# Editing a minibinder against a HIT domain-containing protein

The target is a HIT domain-containing protein from Drosophila navojoa.

Target sequence: MTIDCRSNQLLKMSWQTGLIKTILDPANLIISTDIAVVIADKYPKARHHYLVLPKEDIGSIFQLNRTHLPLLEELHLLARNIIEVRGECFESFQIGFHAQPSMQRLHLHVISKDFVSDWLKTKKHWNSFNTSLFIPYEALYENLSKDDQIQRLPKARVEELLSKPLACNQCEFVAKNIPSLKEHLLQH

Starting binder: QMSREEIIERIKELMREIAERRKYPQDEVWKVFGLKNENGEPGFSDEERKEYLENGQKILELAKEALRALEELGNPLTDEEIAKI

All structures and binding outcomes here are computed predictions, not experimental measurements.

## Helix 1, helix 3 and the binder's tail

Q: What does R22K+I85R do, in helix 1 and the tail?

A: Predicted affinity decreases sharply. Binder R22 starts with a salt bridge to target D25, and binder I85 rests on target L19. The candidate cannot be placed reliably, so its contacts are unknown and neither edit can be singled out.

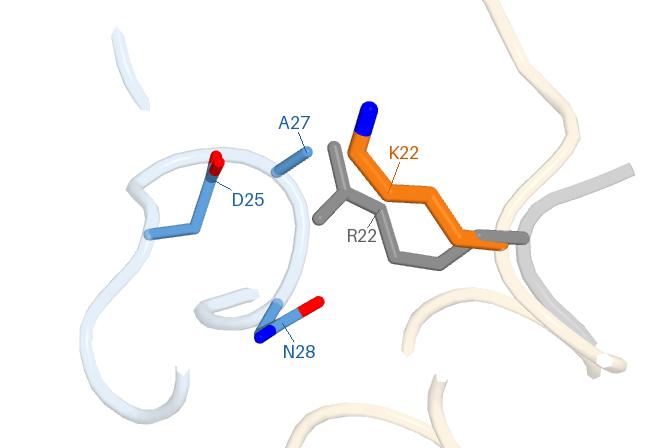
R22K overlaid on the earlier pose near target D25, A27 and N28, with the old side chain gray, the new one orange and target residues blue. Each close-up shows one of several predicted models, with close polar atoms joined by dashes; some don't hold up in repeat predictions, and the text doesn't count them.

Q: How does A66K fare in helix 3?

A: The modelled interaction gets much weaker, with no dependable pose. The original alanine sits against target I23, a nonpolar spot that may lack room for lysine.

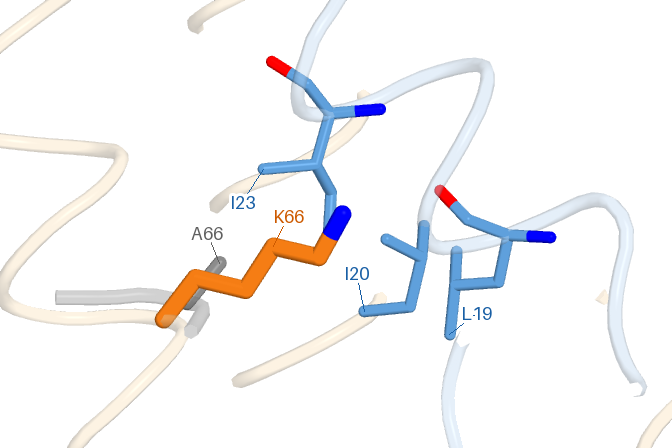
A66K overlaid on the earlier pose, near target L19, I20 and I23.

Q: What about L67I+I82V, in helices 3 and 4?

A: This candidate is far inferior by the score, and its placement is uncertain. Binder L67 touches target I23, while binder I82 has no lasting contact. Both edits preserve nonpolar character, and the contacts do not explain so large a loss.

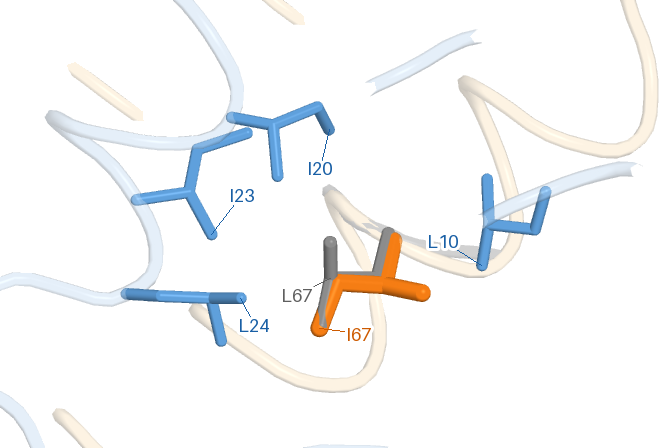
L67I overlaid on the earlier pose, near target I20, I23 and L24.

## Helix 2, helix 3 and their surroundings

Q: What follows from I11M+E28L, in helix 1 and the next loop?

A: The pair is predicted to destabilize the complex greatly, leaving its geometry unresolved. Binder I11 only grazes target L19, whereas binder E28 lies against target K42 and Y43. Losing a negative charge beside that lysine may hurt, though the edits are not tested separately.

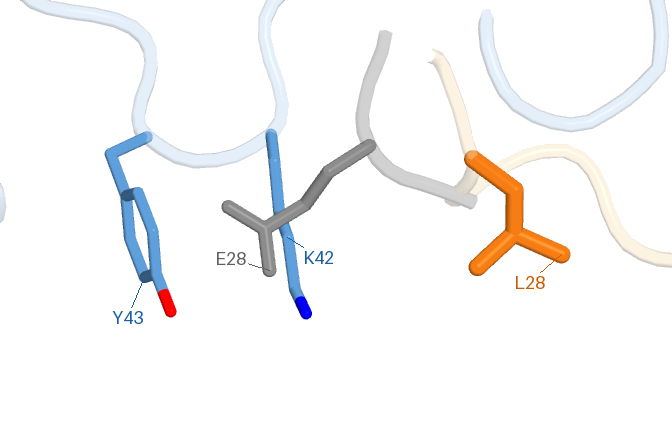
E28L with target K42 and Y43.

Q: How does helix 3 respond to L53W?

A: Predicted affinity decreases steeply. Binder L53 meets target V37, a pairing of nonpolar side chains. Tryptophan may be too bulky here, but there is no trustworthy pose to confirm it.

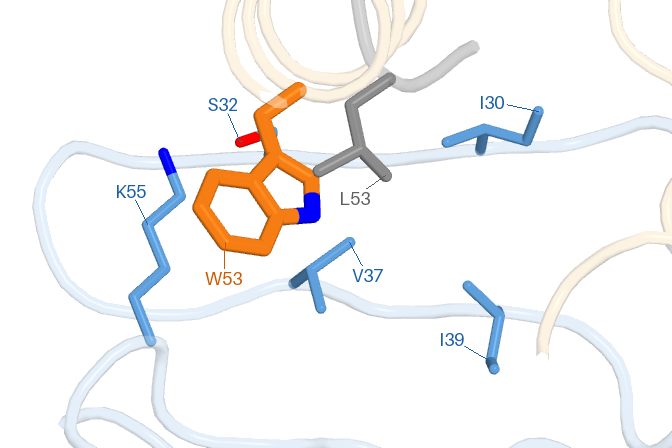
L53W with target I30, S32, V37 and I39.

Q: What happens with V32E+P76K, in helix 2 and the loop after helix 3?

A: The modelled interaction becomes far weaker and lacks a clear arrangement. Binder V32 leans on target I39, and binder P76 just brushes target Q16. Placing a charge against isoleucine is one plausible cost, and replacing the rigid proline is another.

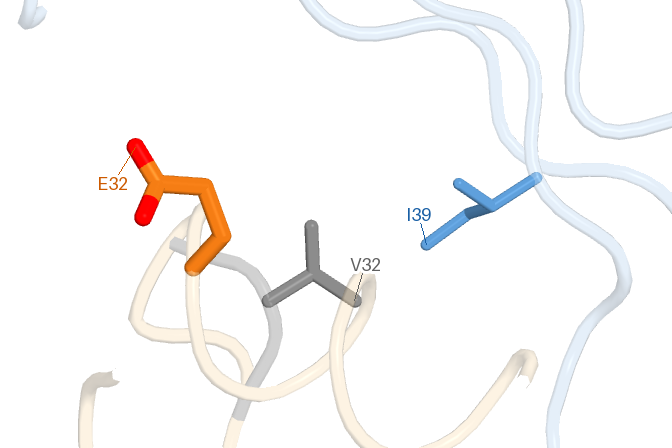
V32E with target I39.

Q: And V32Y alone?

A: It is much inferior by the score, again without a reliable pose. Taken with the glutamate candidate, this suggests that target I39 suits a compact, nonpolar partner.

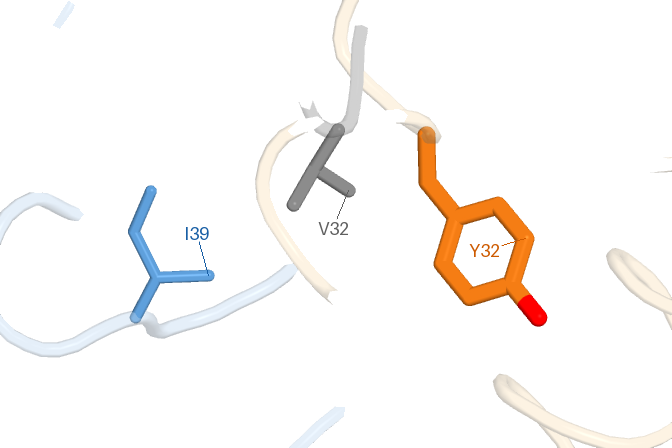
V32Y with target I39.

## Helix 3 and the loop beyond it

Q: What is the effect of A66Y?

A: Predicted affinity decreases greatly, and the binder's position is unclear. Lysine and tyrosine differ chemically but are both much larger than alanine, so limited space beside target I23 could explain both results.

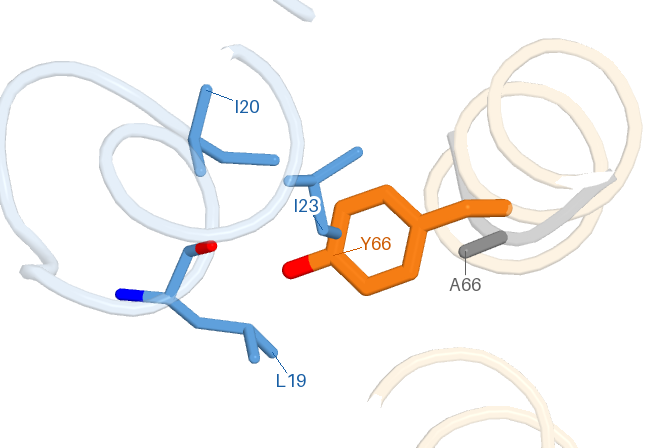
A66Y overlaid on the earlier pose, near target L19, I20 and I23.

Q: How does L60K+L67R compare with the running best?

A: It is predicted to destabilize the complex severely, and no credible pose emerges. Binder L60 covers target L29 and I31, and binder L67 meets target I23. Burying charges on these oily surfaces is probably costly, though either edit could dominate.

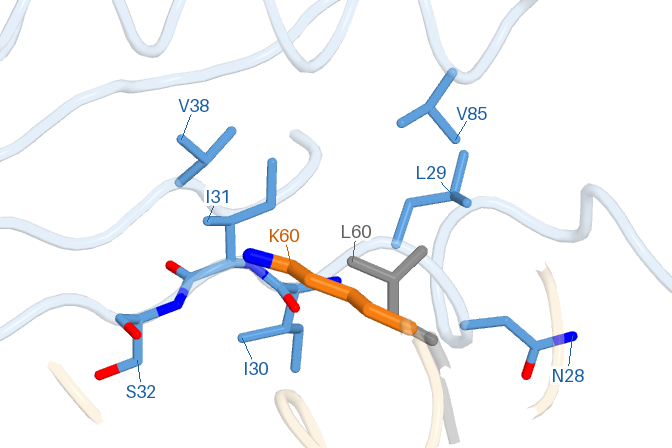
L60K overlaid on the earlier pose, near target L29, I30, I31 and V85.

Q: What does Q57N+L60M do?

A: Predicted affinity increases, and this candidate replaces the start as the running best. The shorter binder N57 keeps glutamine's hydrogen bond to the target S32 backbone and also nestles against that residue. Binder M60 retains target L29 and I31 while reaching I30 and V85. Flexible, nonpolar methionine may fit this patch more fully than leucine, but the gain belongs to the pair.

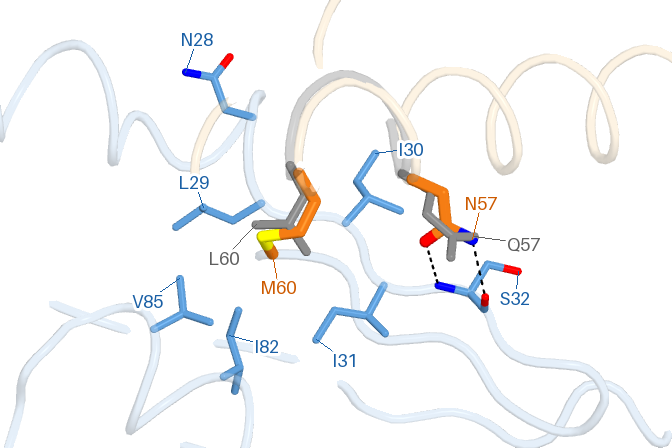
Q57N+L60M with target L29, I30, I31, S32 and V85.

Q: What comes of the loop edit N75I?

A: The modelled interaction gets stronger, so N75I joins the running best. Neither asparagine nor isoleucine here contacts the target consistently. Elsewhere, binder R22 gains hydrogen bonds to the backbone of target T22, I23 and D25. The effect seems indirect, and the contacts do not show how it arises.

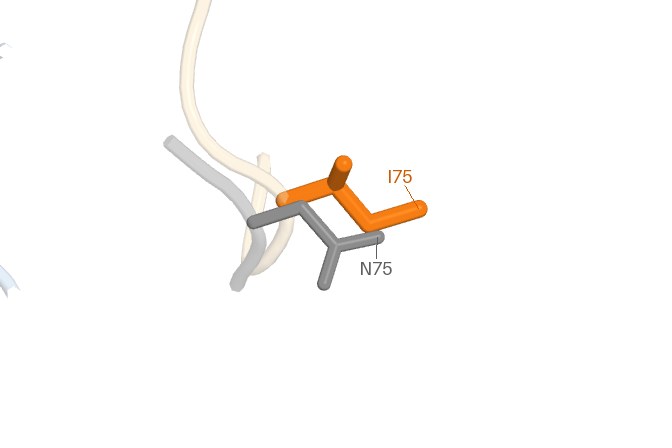
N75I, with no target residue close enough to draw.

## Helices and connecting loops across the binding face

Q: How does R22M+P76V fare, in helix 1 and the loop after helix 3?

A: It is far inferior by the score, with no settled pose. In the running best, binder R22 hydrogen-bonds to the backbone of target T22, I23, D25 and A27, which methionine's side chain cannot do. Binder P76 has no stable contact, but replacing it could still alter the loop.

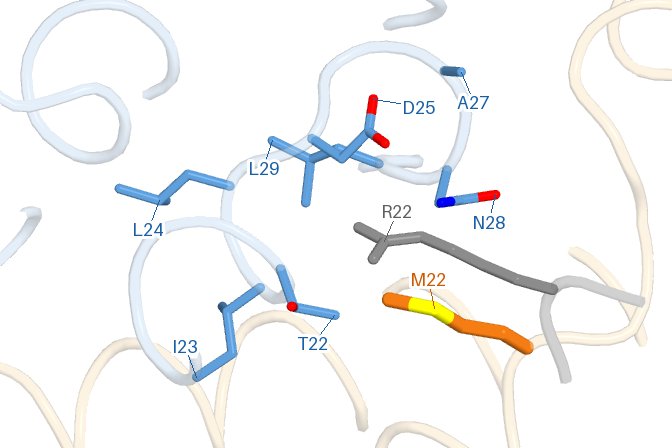
R22M with target T22, I23, D25 and A27.

Q: What about G56S in helix 3?

A: Predicted affinity decreases markedly. Binder G56 shares a backbone-to-backbone hydrogen bond with target I30. Even serine's small side chain may obstruct so close an approach, although the candidate's placement is uncertain.

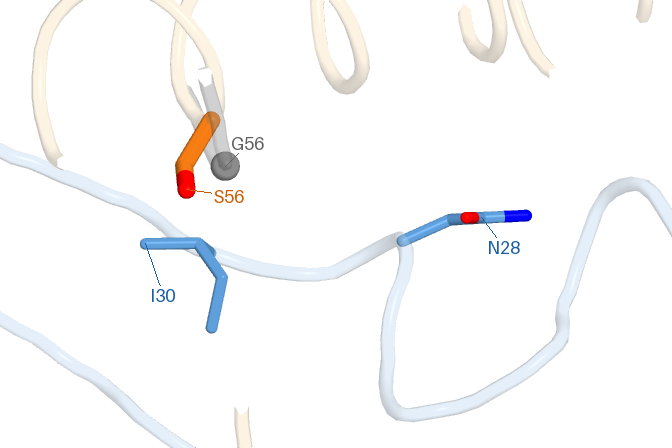
G56S with target N28 and I30.

Q: What does L35A change in the loop after helix 2?

A: The modelled interaction gets much weaker. Leucine reaches target M103, while alanine makes no lasting contact. Binder R22 also loses its bond to target A27, and binder E28 its contact with target K42. A new hydrogen bond from the binder's Y24 backbone to target N28 apparently does not compensate.

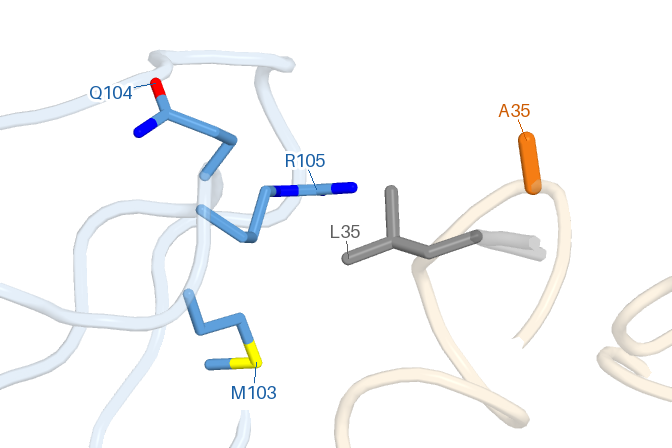
L35A with target M103, Q104 and R105.

Q: What happens with Q26W, in the loop before helix 2?

A: It is predicted to destabilize the complex substantially. Tryptophan keeps glutamine's contacts with target A27 and K42 and adds P26 and D41, but touches target A40 without the former hydrogen bond to its backbone. Binder R22 also loses its bond to the target D25 backbone, and binder L53 slips off target I30. Broader coverage seems a poor trade for these specific interactions.

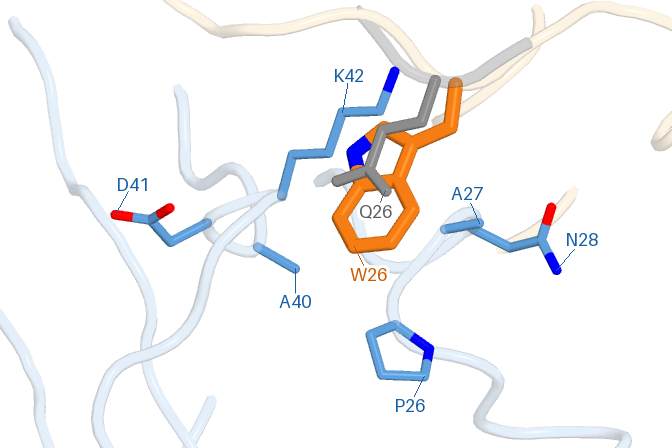
Q26W with target P26, A27, A40, D41 and K42.

Q: How does the loop after helix 3 take L77F?

A: Predicted affinity decreases sharply, and no reliable pose results. The leucine only skims target L19, a marginal contact that does not explain the loss.

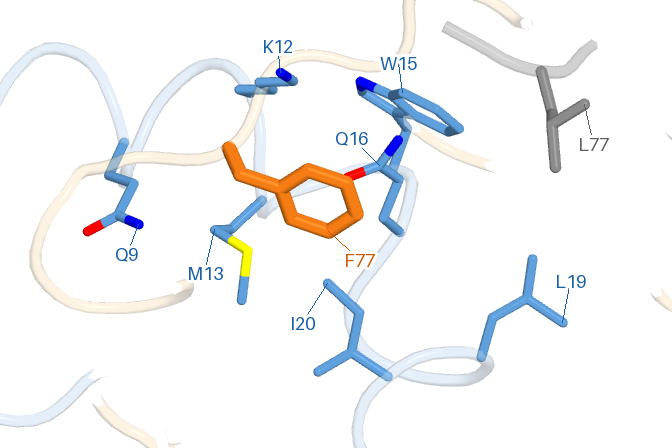
L77F overlaid on the earlier pose, near target W15, Q16 and L19.

Q: What follows from V29F+Y52E, in helices 2 and 3?

A: The modelled interaction becomes far weaker, with the new contacts unresolved. Binder V29 sits among target I39, L51, L53 and M103, and binder Y52 lies on target I30. Phenylalanine may crowd the first site, glutamate may suit the second poorly, or both.

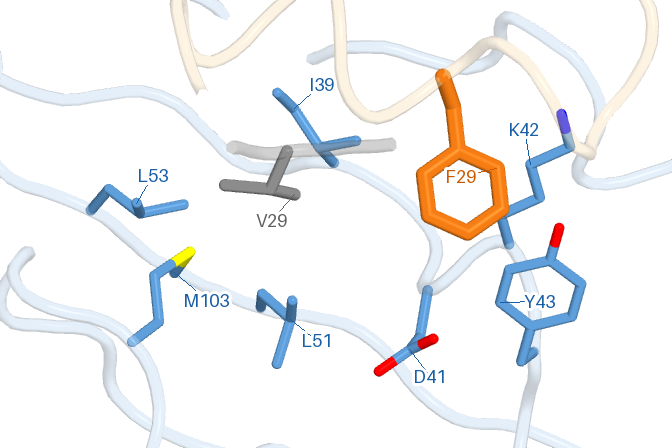
V29F overlaid on the earlier pose, near target I39, L51, L53 and M103.

## The whole interface

The best design carries Q57N+L60M+N75I. It is far superior to the start by the score, and its interface is predicted with confidence.

Final binder: QMSREEIIERIKELMREIAERRKYPQDEVWKVFGLKNENGEPGFSDEERKEYLENGNKIMELAKEALRALEELGIPLTDEEIAKI

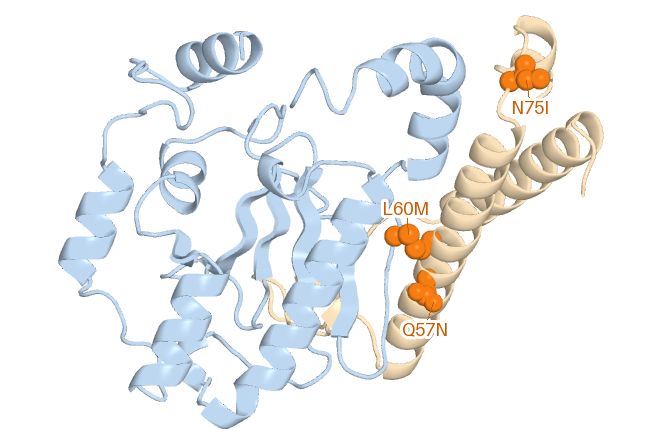
The final complex, with the target pale blue, the binder pale orange and side chains that differ from the start as orange spheres.

The predictions favor closely fitted nonpolar side chains on three target patches. Binder M15, A66, L67, L70 and I85 cover the area around target L19 and I23. Binder Y52, L53 and M60 meet the target's L29 to I31 stretch. Binder V29, W30, F33 and L35 cover the region of target V37, I39, L53 and M103.

They also favor hydrogen bonds to the target's backbone, from arginine at binder position 22, glutamine at 26, asparagine at 57 and the main chain of G56. Away from direct contact, isoleucine is preferred to asparagine at binder position 75.

On the binder, the predictions argue against enlarging V32, L53, G56, A66 or L77, shortening L35, or trading Q26 for tryptophan. Less certainly, because the evidence comes from paired edits, they discourage replacing R22 or putting charges against the nonpolar patches.